# A helical minibinder against the NUDIX enzyme YjhB

An arginine, next to an aspartate in a surface loop, was the most distinctive residue of this site on YjhB, an ADP-ribose pyrophosphatase from Actinomycetes. Beside that charged pair lay a short helix and a phenylalanine, and a 68-residue minibinder faced them with two helices.

Target sequence: MSFVLVPASYVYLLREGADGTEVLLQLRQGTPYMDGHWAAAAAGHVERGETAYDAARREAAEELGVTDVGLEFAFTMQRTQHAEAIDERVDWFFTARTWAGEPRVVEPEKCAEIRWCPLDRLPEPMVPHEAYALAHLFSDTAYLTFGWQA

Starting binder: SPLVITPTKFEEMKITVLAMMKLATLEAAKAAGKTEEEGYAEYDKKREEQKAKFAEEVANGEIVLLPD

Modelled complex:
């Protein structure tokens, strides 16, 4: 039996505001995972038959209603919680500065709001591995780890 | 000598500097037994100081912005 990782894609929409670069985030609600935490406005598991890029585009459409997302790959992150097999993760992080349509809350039962937030002052609380990812967004690193230190 | 940089690269540099300051500040606060809220308050102060320093460095010519 081979060791496996659960893959997910994350999309950080970026824009230039008056006081610097902003990222579009969502406030999670109605779920047992990270309820009440700020997270990427679009993210989800990579499914059989699609690449991480395909999943990023699909999630952006499903969660925000935007298409033609100009994805740029930032890095991967390998995560663990030292627990169950499902807690072994590989995350594909993308940014985008161009898209078609206006971002909106498509699934209000799982997303309380979306908000443009300054990258240098993120809202609290953030999903912890995403706060770490955003801190490295322009660090010119292709591979991150999270949760490996006890 | 002055740092000559495009506005795009300068923004990326500022984001990275502040992100590293945030991580270091929060780690130091945790090591000192401070709350997460106290750590963010310390970062907010350092963030304001660093942004003012960047602005001063541009104004006094230590950083020179060339068009993209």
């Amino acid at each position: 039996m081979s060791f496996v990782l659960v893959p997910a894609s994350y999309v950080y929409l970026l824009r230039e505001g008056a006081d610097g670069t902003e990222v579009l985030l969502q406030l999670r609600q109605g779920t047992p995972y990270m309820d009440g935490h700020w997270a990427a406005a679009a993210a989800g598991h990579v499914e059989r038959g699609e690449t991480a890029y395909d999943a990023a585009r699909r999630e952006a459409a499903e969660e925000l209603g935007v298409t033609d997302v100009g994805l740029e790959f930032a890095f991967t992150m390998q995560r663990t919680q030292h627990a169950e097999a499902i807690d072994e993760r590989v995350d594909w992080f993308f940014t985008a500065r161009t898209w078609a349509g206006e971002p909106r809350v498509v699934e209000p039962e799982k997303c309380a709001e979306i908000r443009w937030c300054p990258l240098d002052r993120l809202p609290e609380p953030m999903v912890p591995h995403e706060a770490y990812a955003l801190a490295h967004l322009f660090s010119d690193t292709a591979y991150l780890t999270f949760g490996w230190q006890a | 000598s002055p740092l000559v940089i495009t506005p795009t690269k300068f923004e990326e540099m500022k984001i990275t500097v502040l992100a590293m300051m945030k991580l270091a500040t929060l780690e130091a606060a945790k090591a000192a037994g401070k709350t997460e809220e106290e750590g963010y308050a310390e970062y907010d102060k350092k963030r304001e100081e660093q942004k003012a320093k960047f602005a001063e460095e541009v104004a006094n010519g230590e950083i020179v912005l060339l068009p993209d």

Nothing was measured in a lab: both the structures and the verdict on each change came from computation.

At the start, binder helix 1 lay against the target's T21, L119, D120, A135 and F138, while helix 2 met D120, R121 and E124. Each mutant was built on the current lead, the best design up to that point, and compared with it. All changes were in the binder, and any residue numbered above 68 belongs to the target.

## The aspartate loop and the edge of the site

With R47S, in helix 2, the modelled interaction got much weaker. R47 had formed a salt bridge with the target's D120, hydrogen-bonded to its backbone and rested against D120 and R121. Serine has neither the charge nor the reach for this, and the mutant could not be placed reliably on the target. The arginine therefore seemed to be an anchor.

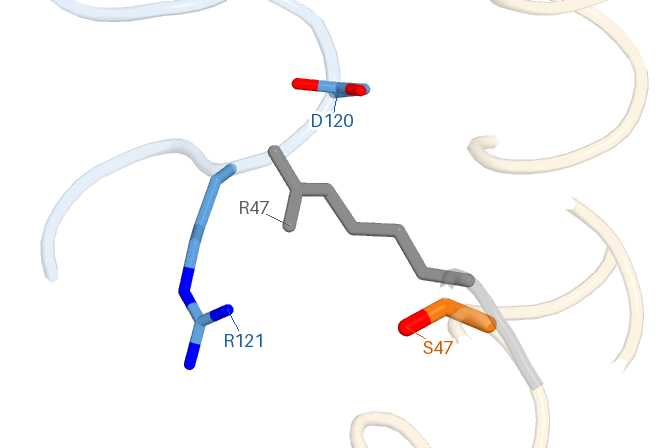
R47S near target D120 and R121, with the old side chain in gray, the new one in orange and target residues in blue. Each close-up shows one of several predicted models, with close polar atoms joined by dashes; some don't hold up in repeat predictions, and the text doesn't count them.

E12L and A19M, both in helix 1, came out far behind in the prediction. Binder E12 had leaned on F138, and A19 on A135 of the target helix. No dependable binding mode remained. An alanine facing an alanine suggests a close fit that methionine could crowd, although the two changes were not separated.

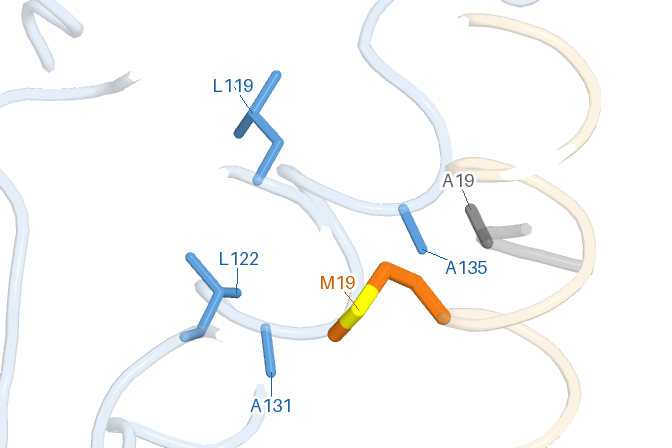
A19M with target L119, L122, A131 and A135.

E11R, in helix 1, ranked better. Binder E11 had sat near the target's E16, like charge against like, and arginine turned that likely repulsion into a salt bridge. Elsewhere, binder L23 gained contact with Y132, K51 lost its salt bridge to D120, and D44 no longer pressed against R121. This mutant became the current lead.

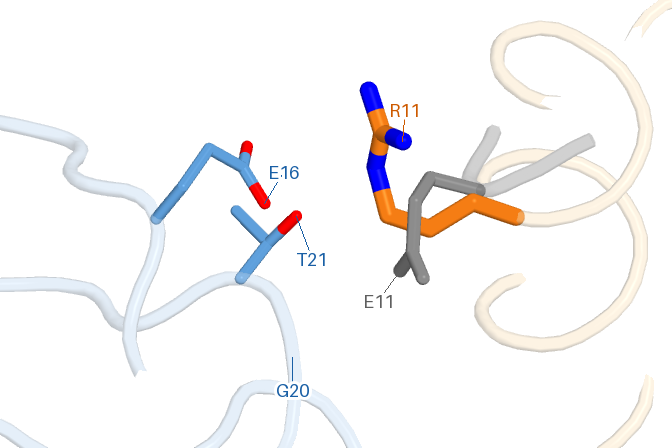
E11R with target E16, G20 and T21.

## Where the two binder helices met the target

I15Y with Y43K made binding far less likely, by the model. I15 in helix 1 had nestled against L119 and F138, and Y43 in helix 2 had hydrogen-bonded to the D120 backbone. The mutant's position on the target became uncertain. Tyrosine may have been too bulky at 15, or lysine a poor substitute for the ring and hydroxyl at 43.

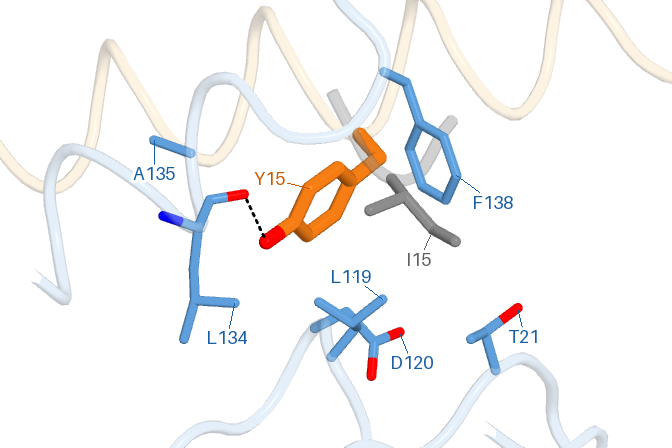
I15Y among target T21, L119, D120, L134, A135 and F138.

The pair L26F and Y43N underperformed badly in silico. L26 in helix 1 had only grazed E124, while Y43 had supplied its backbone hydrogen bond, which the shorter asparagine probably could not reach. With no trustworthy arrangement to inspect, the added bulk at 26 could not be cleared of blame either.

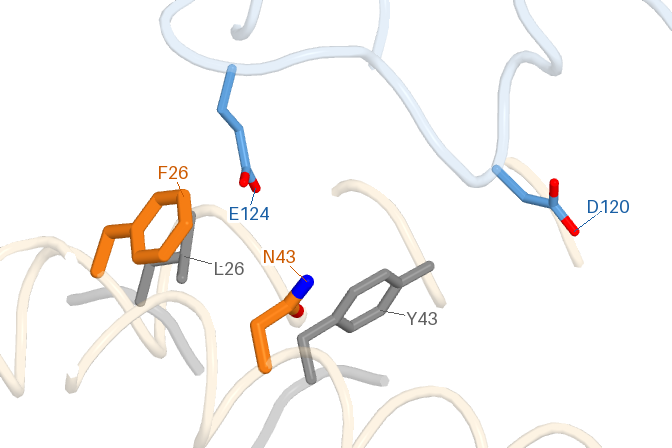
Y43N and L26F with target D120 and E124.

T16D and L18Y, together in helix 1, ranked far worse. Binder T16 had brushed A135 and F138, and L18 had lain against D120. The binder now docked differently: D16 formed a salt bridge with the target's R57, touched its T67 and hydrogen-bonded to the backbone of its D68, while Y18 found no lasting partner. These new contacts evidently did not make up for the original fit.

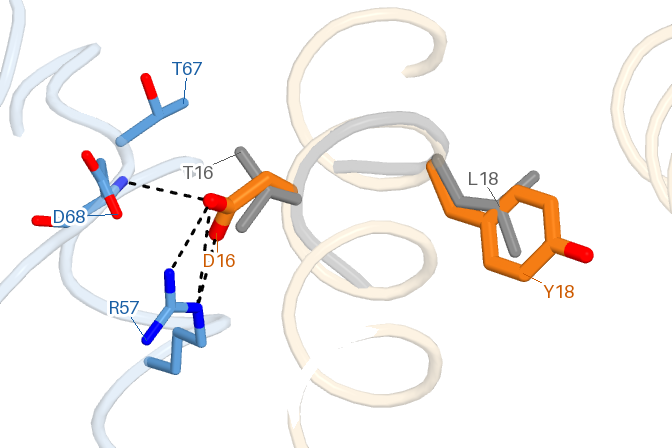
T16D and L18Y with target R57, T67 and D68, the old binder laid onto the new pose.

For E12K with R47H, the modelled interaction was again much weaker. The contact of binder E12 with F138 and the hold of R47 on D120 gave way to an ill-defined complex. Histidine is shorter than arginine and mostly uncharged, so the result agreed with R47S, though the lysine may have contributed.

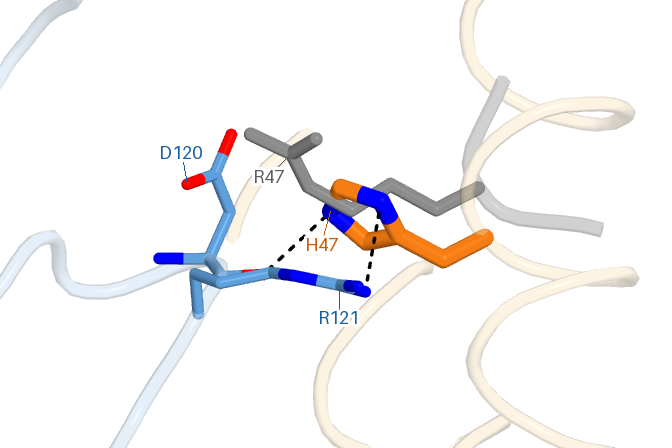
R47H beside target D120 and R121.

E12Q and K22Q, both in helix 1, came out ahead in the prediction. Q12 touched F138 just as the glutamate had. Binder K22 had hydrogen-bonded to the L122 backbone and formed a salt bridge with E124. Q22 gave up the bridge, kept the hydrogen bond and settled against R121 and L122, while binder L23 gained A131 and L26 gained E124. A neutral amide may sit more easily than lysine beside the positive R121, but neither change was tested alone. Both were carried into the current lead.

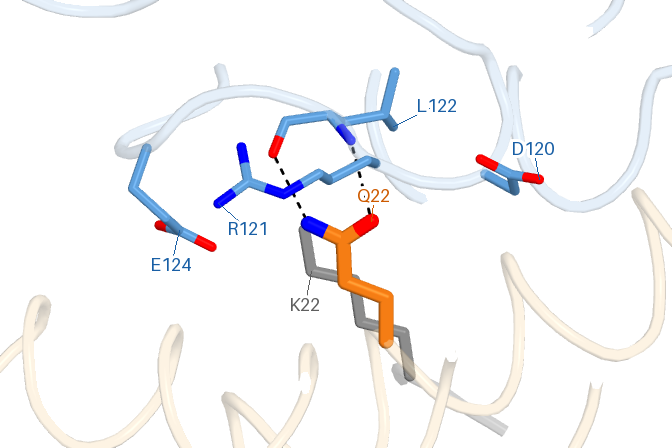
K22Q with target D120, R121, L122 and E124.

## The target helix and the arginine

L23Y combined with D44A ranked far worse. L23 in helix 1 had fitted against A131, Y132 and A135, and D44 in helix 2 had formed a salt bridge with R121. The prediction settled on no clear placement. A large ring may have crowded the target helix, and alanine could not pair with the arginine, so either change was a plausible cause.

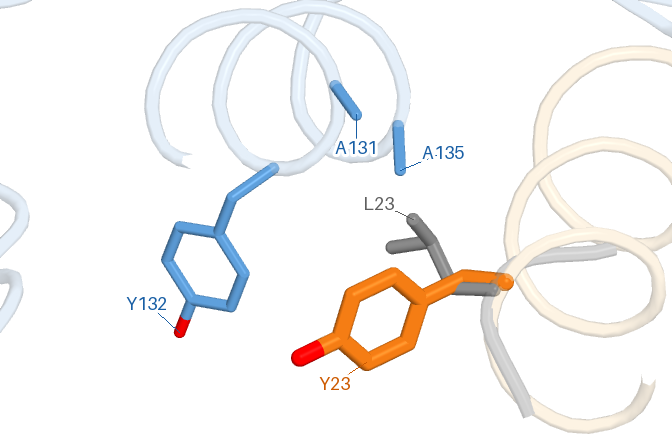
L23Y with target A131, Y132 and A135, the variant laid onto the earlier design's pose.

Q12E and D44E left the ranking about the same. Binder position 12 still touched F138, and the longer E44 kept the salt bridge with R121 while also lying against it. Binder Q22 and Y43 lost their close contact with that arginine. Either acid appeared acceptable at 44, and the current lead was retained.

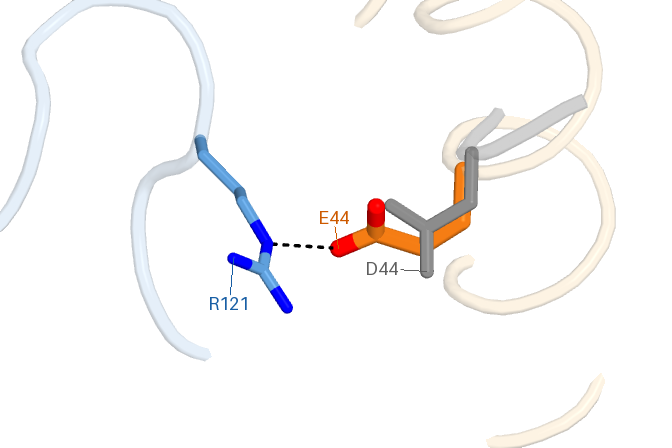
D44E facing target R121.

With T16D and L23R, both in helix 1, the design was far less likely to bind, by the model. D16 only skimmed A135. R23 held none of the leucine's contacts with A131, Y132 and A135, and binder A19 and M20 also came away from the target helix. Binder R11 reached F138 and Q12 hydrogen-bonded to the A135 backbone, without rescuing the result. Charged side chains probably suited this largely nonpolar face poorly.

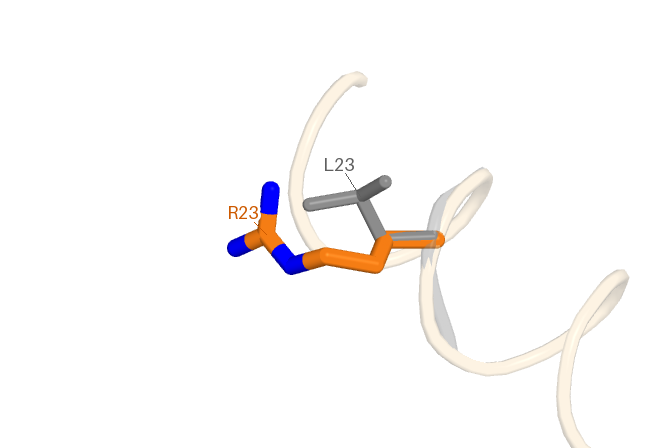
L23R, with the old binder laid onto the new pose and no target residue close enough to be drawn.

A19Y with Y40H underperformed by a wide margin in silico. A19 had faced A135, while Y40 in helix 2 had lain along R121 and E124, hydrogen-bonding to R121 and the L122 backbone. No convincing complex emerged. Crowding at 19 would fit the earlier methionine result, but the histidine's share was unknown.

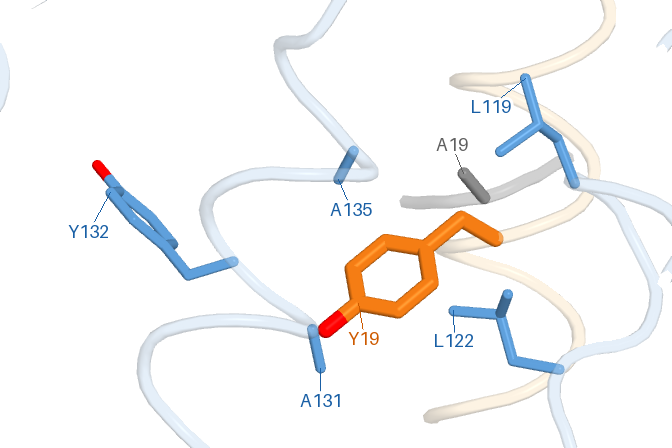
A19Y among target L119, L122, A131, Y132 and A135.

M20L and Y40M made the modelled interaction much stronger. In helix 1, L20 kept the methionine's contact with A135 but not with H136. M40 lay against R121 and E124 without the tyrosine's hydrogen bonds. A flexible nonpolar chain may fit well along the carbon stems of those charged residues, and leucine favors a helix, but the contacts alone did not explain so large a gain or divide the credit. Both changes entered the current lead.

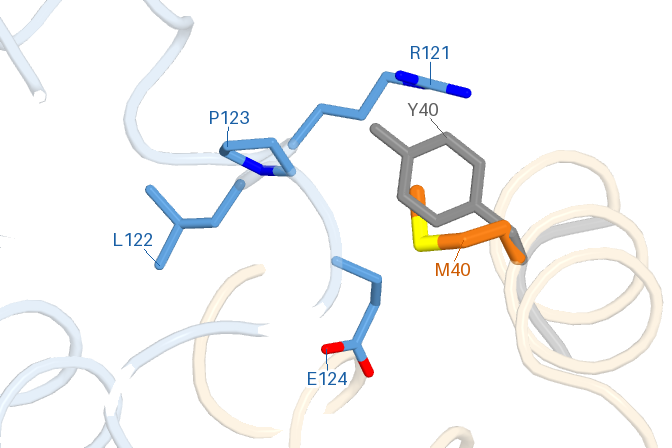
Y40M with target R121, L122, P123 and E124.

## Along the loop and out to the phenylalanine

M40D ranked far worse. Methionine had covered R121 and E124, whereas aspartate touched only E124 and brought a negative charge up to it. Binder E36 also lost contact with P125. This single change suggested that position 40 needed to cover the loop without repelling the glutamate.

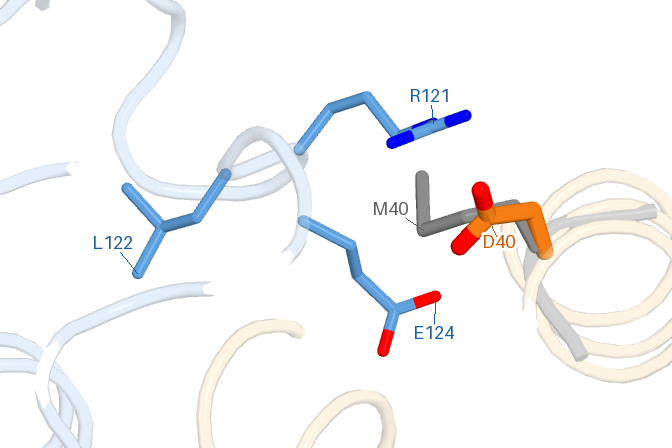
M40D with target R121, L122 and E124.

A19I with Y43N came out behind in the prediction. I19 reached L119 and L134 as well as A135, but N43 kept neither the tyrosine's hydrogen bond to the D120 backbone nor its contact with D120 and R121. Binder Q22 slipped off R121, and L23 off Y132. Losing the tyrosine may have outweighed the extra nonpolar contact, or isoleucine may have wedged the helices apart.

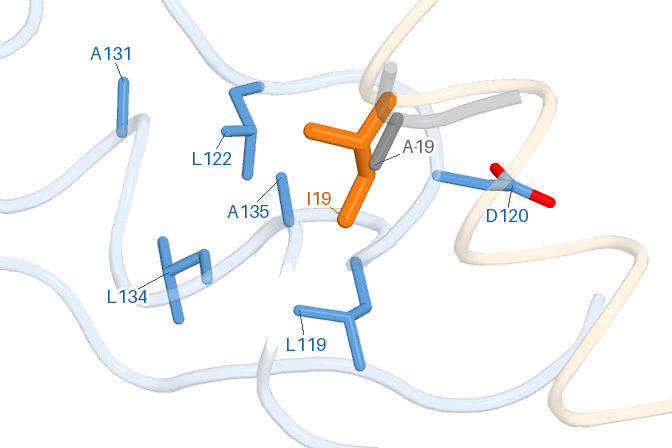
A19I among target L119, D120, L122, A131, L134 and A135.

Q12Y, in helix 1, performed about the same in silico. Tyrosine kept the contact with F138 and added a hydrogen bond to R97. The salt bridge from binder R11 to target E16, absent in the current lead, reappeared. These additions brought no clear advantage, which suggested a tolerant position, and glutamine stayed.

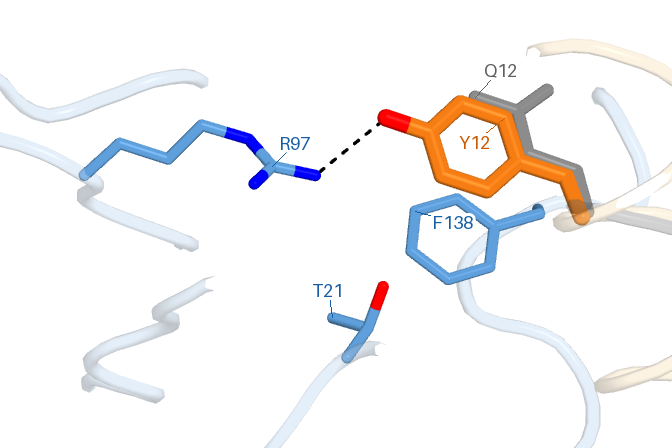
Q12Y with target T21, R97 and F138.

Under A19G and M40K, the modelled interaction got much weaker. G19 scarcely reached A135, and K40 made no stable contact where methionine had lain on R121 and E124. Binder L20, Q22 and E36 also lost their contacts with A135, R121 and P125, respectively. Glycine removes a methyl group and tends to loosen helices, while lysine may have been repelled by R121, so both changes were suspect.

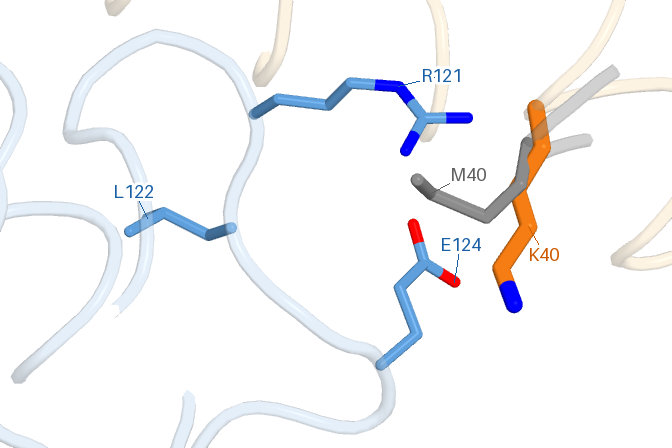
M40K with target R121, L122 and E124.

D44Q, in helix 2, was less likely to bind, by the model. The aspartate's salt bridge with R121 dwindled to a glancing touch, and binder M40 lost contact with that arginine too. Since the similarly sized glutamate had been tolerated in an earlier pair, the missing negative charge was the likely cause.

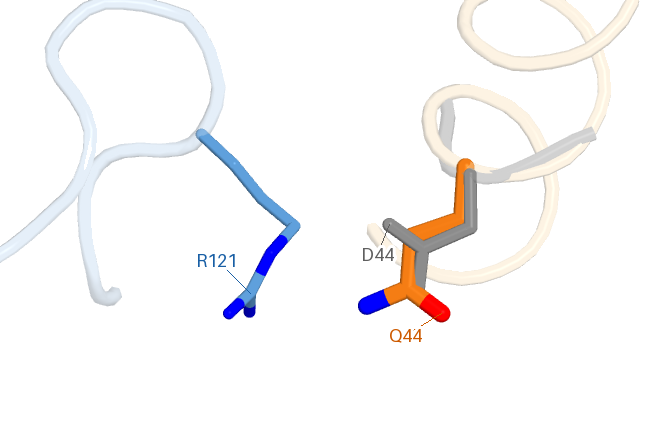
D44Q facing target R121.

## The whole interface

The best design was the lead formed by M20L and Y40M, which also carried E11R, E12Q and K22Q. It ranked far better than the start, and its interface was predicted with confidence.

Final binder: SPLVITPTKFRQMKITVLALMQLATLEAAKAAGKTEEEGMAEYDKKREEQKAKFAEEVANGEIVLLPD

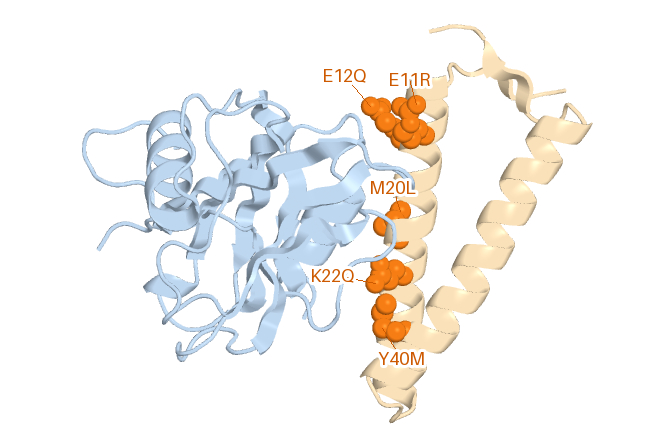
The final complex, with the target in pale blue, the binder in pale orange and side chains that differ from the start as orange spheres.

The predictions favored a binder that gripped the target's D120 and R121 with complementary charges: arginine at 47 and an acid at 44. Around them, the preferred design had Y43 and Q22 hydrogen-bonding to the loop backbone, L18 against D120, and an uncharged methionine at 40 across R121 and E124. Serine at 47, glutamine at 44 and aspartate at 40 were each disfavored on their own.

On the nonpolar side, the predictions favored I15 against L119 and F138, a small A19 against A135, and leucines at 20 and 23 along the target helix. Position 12 accepted glutamate, glutamine or tyrosine. At 11, arginine was preferred to an acid near the target's E16, although its salt bridge did not persist in the final model. With less certainty, because they came only in pairs, the changes to avoid were aromatic rings at 15, 19 or 23, any departure from alanine at 19, charges at 16 or 23, lysine at 40 and the loss of Y43.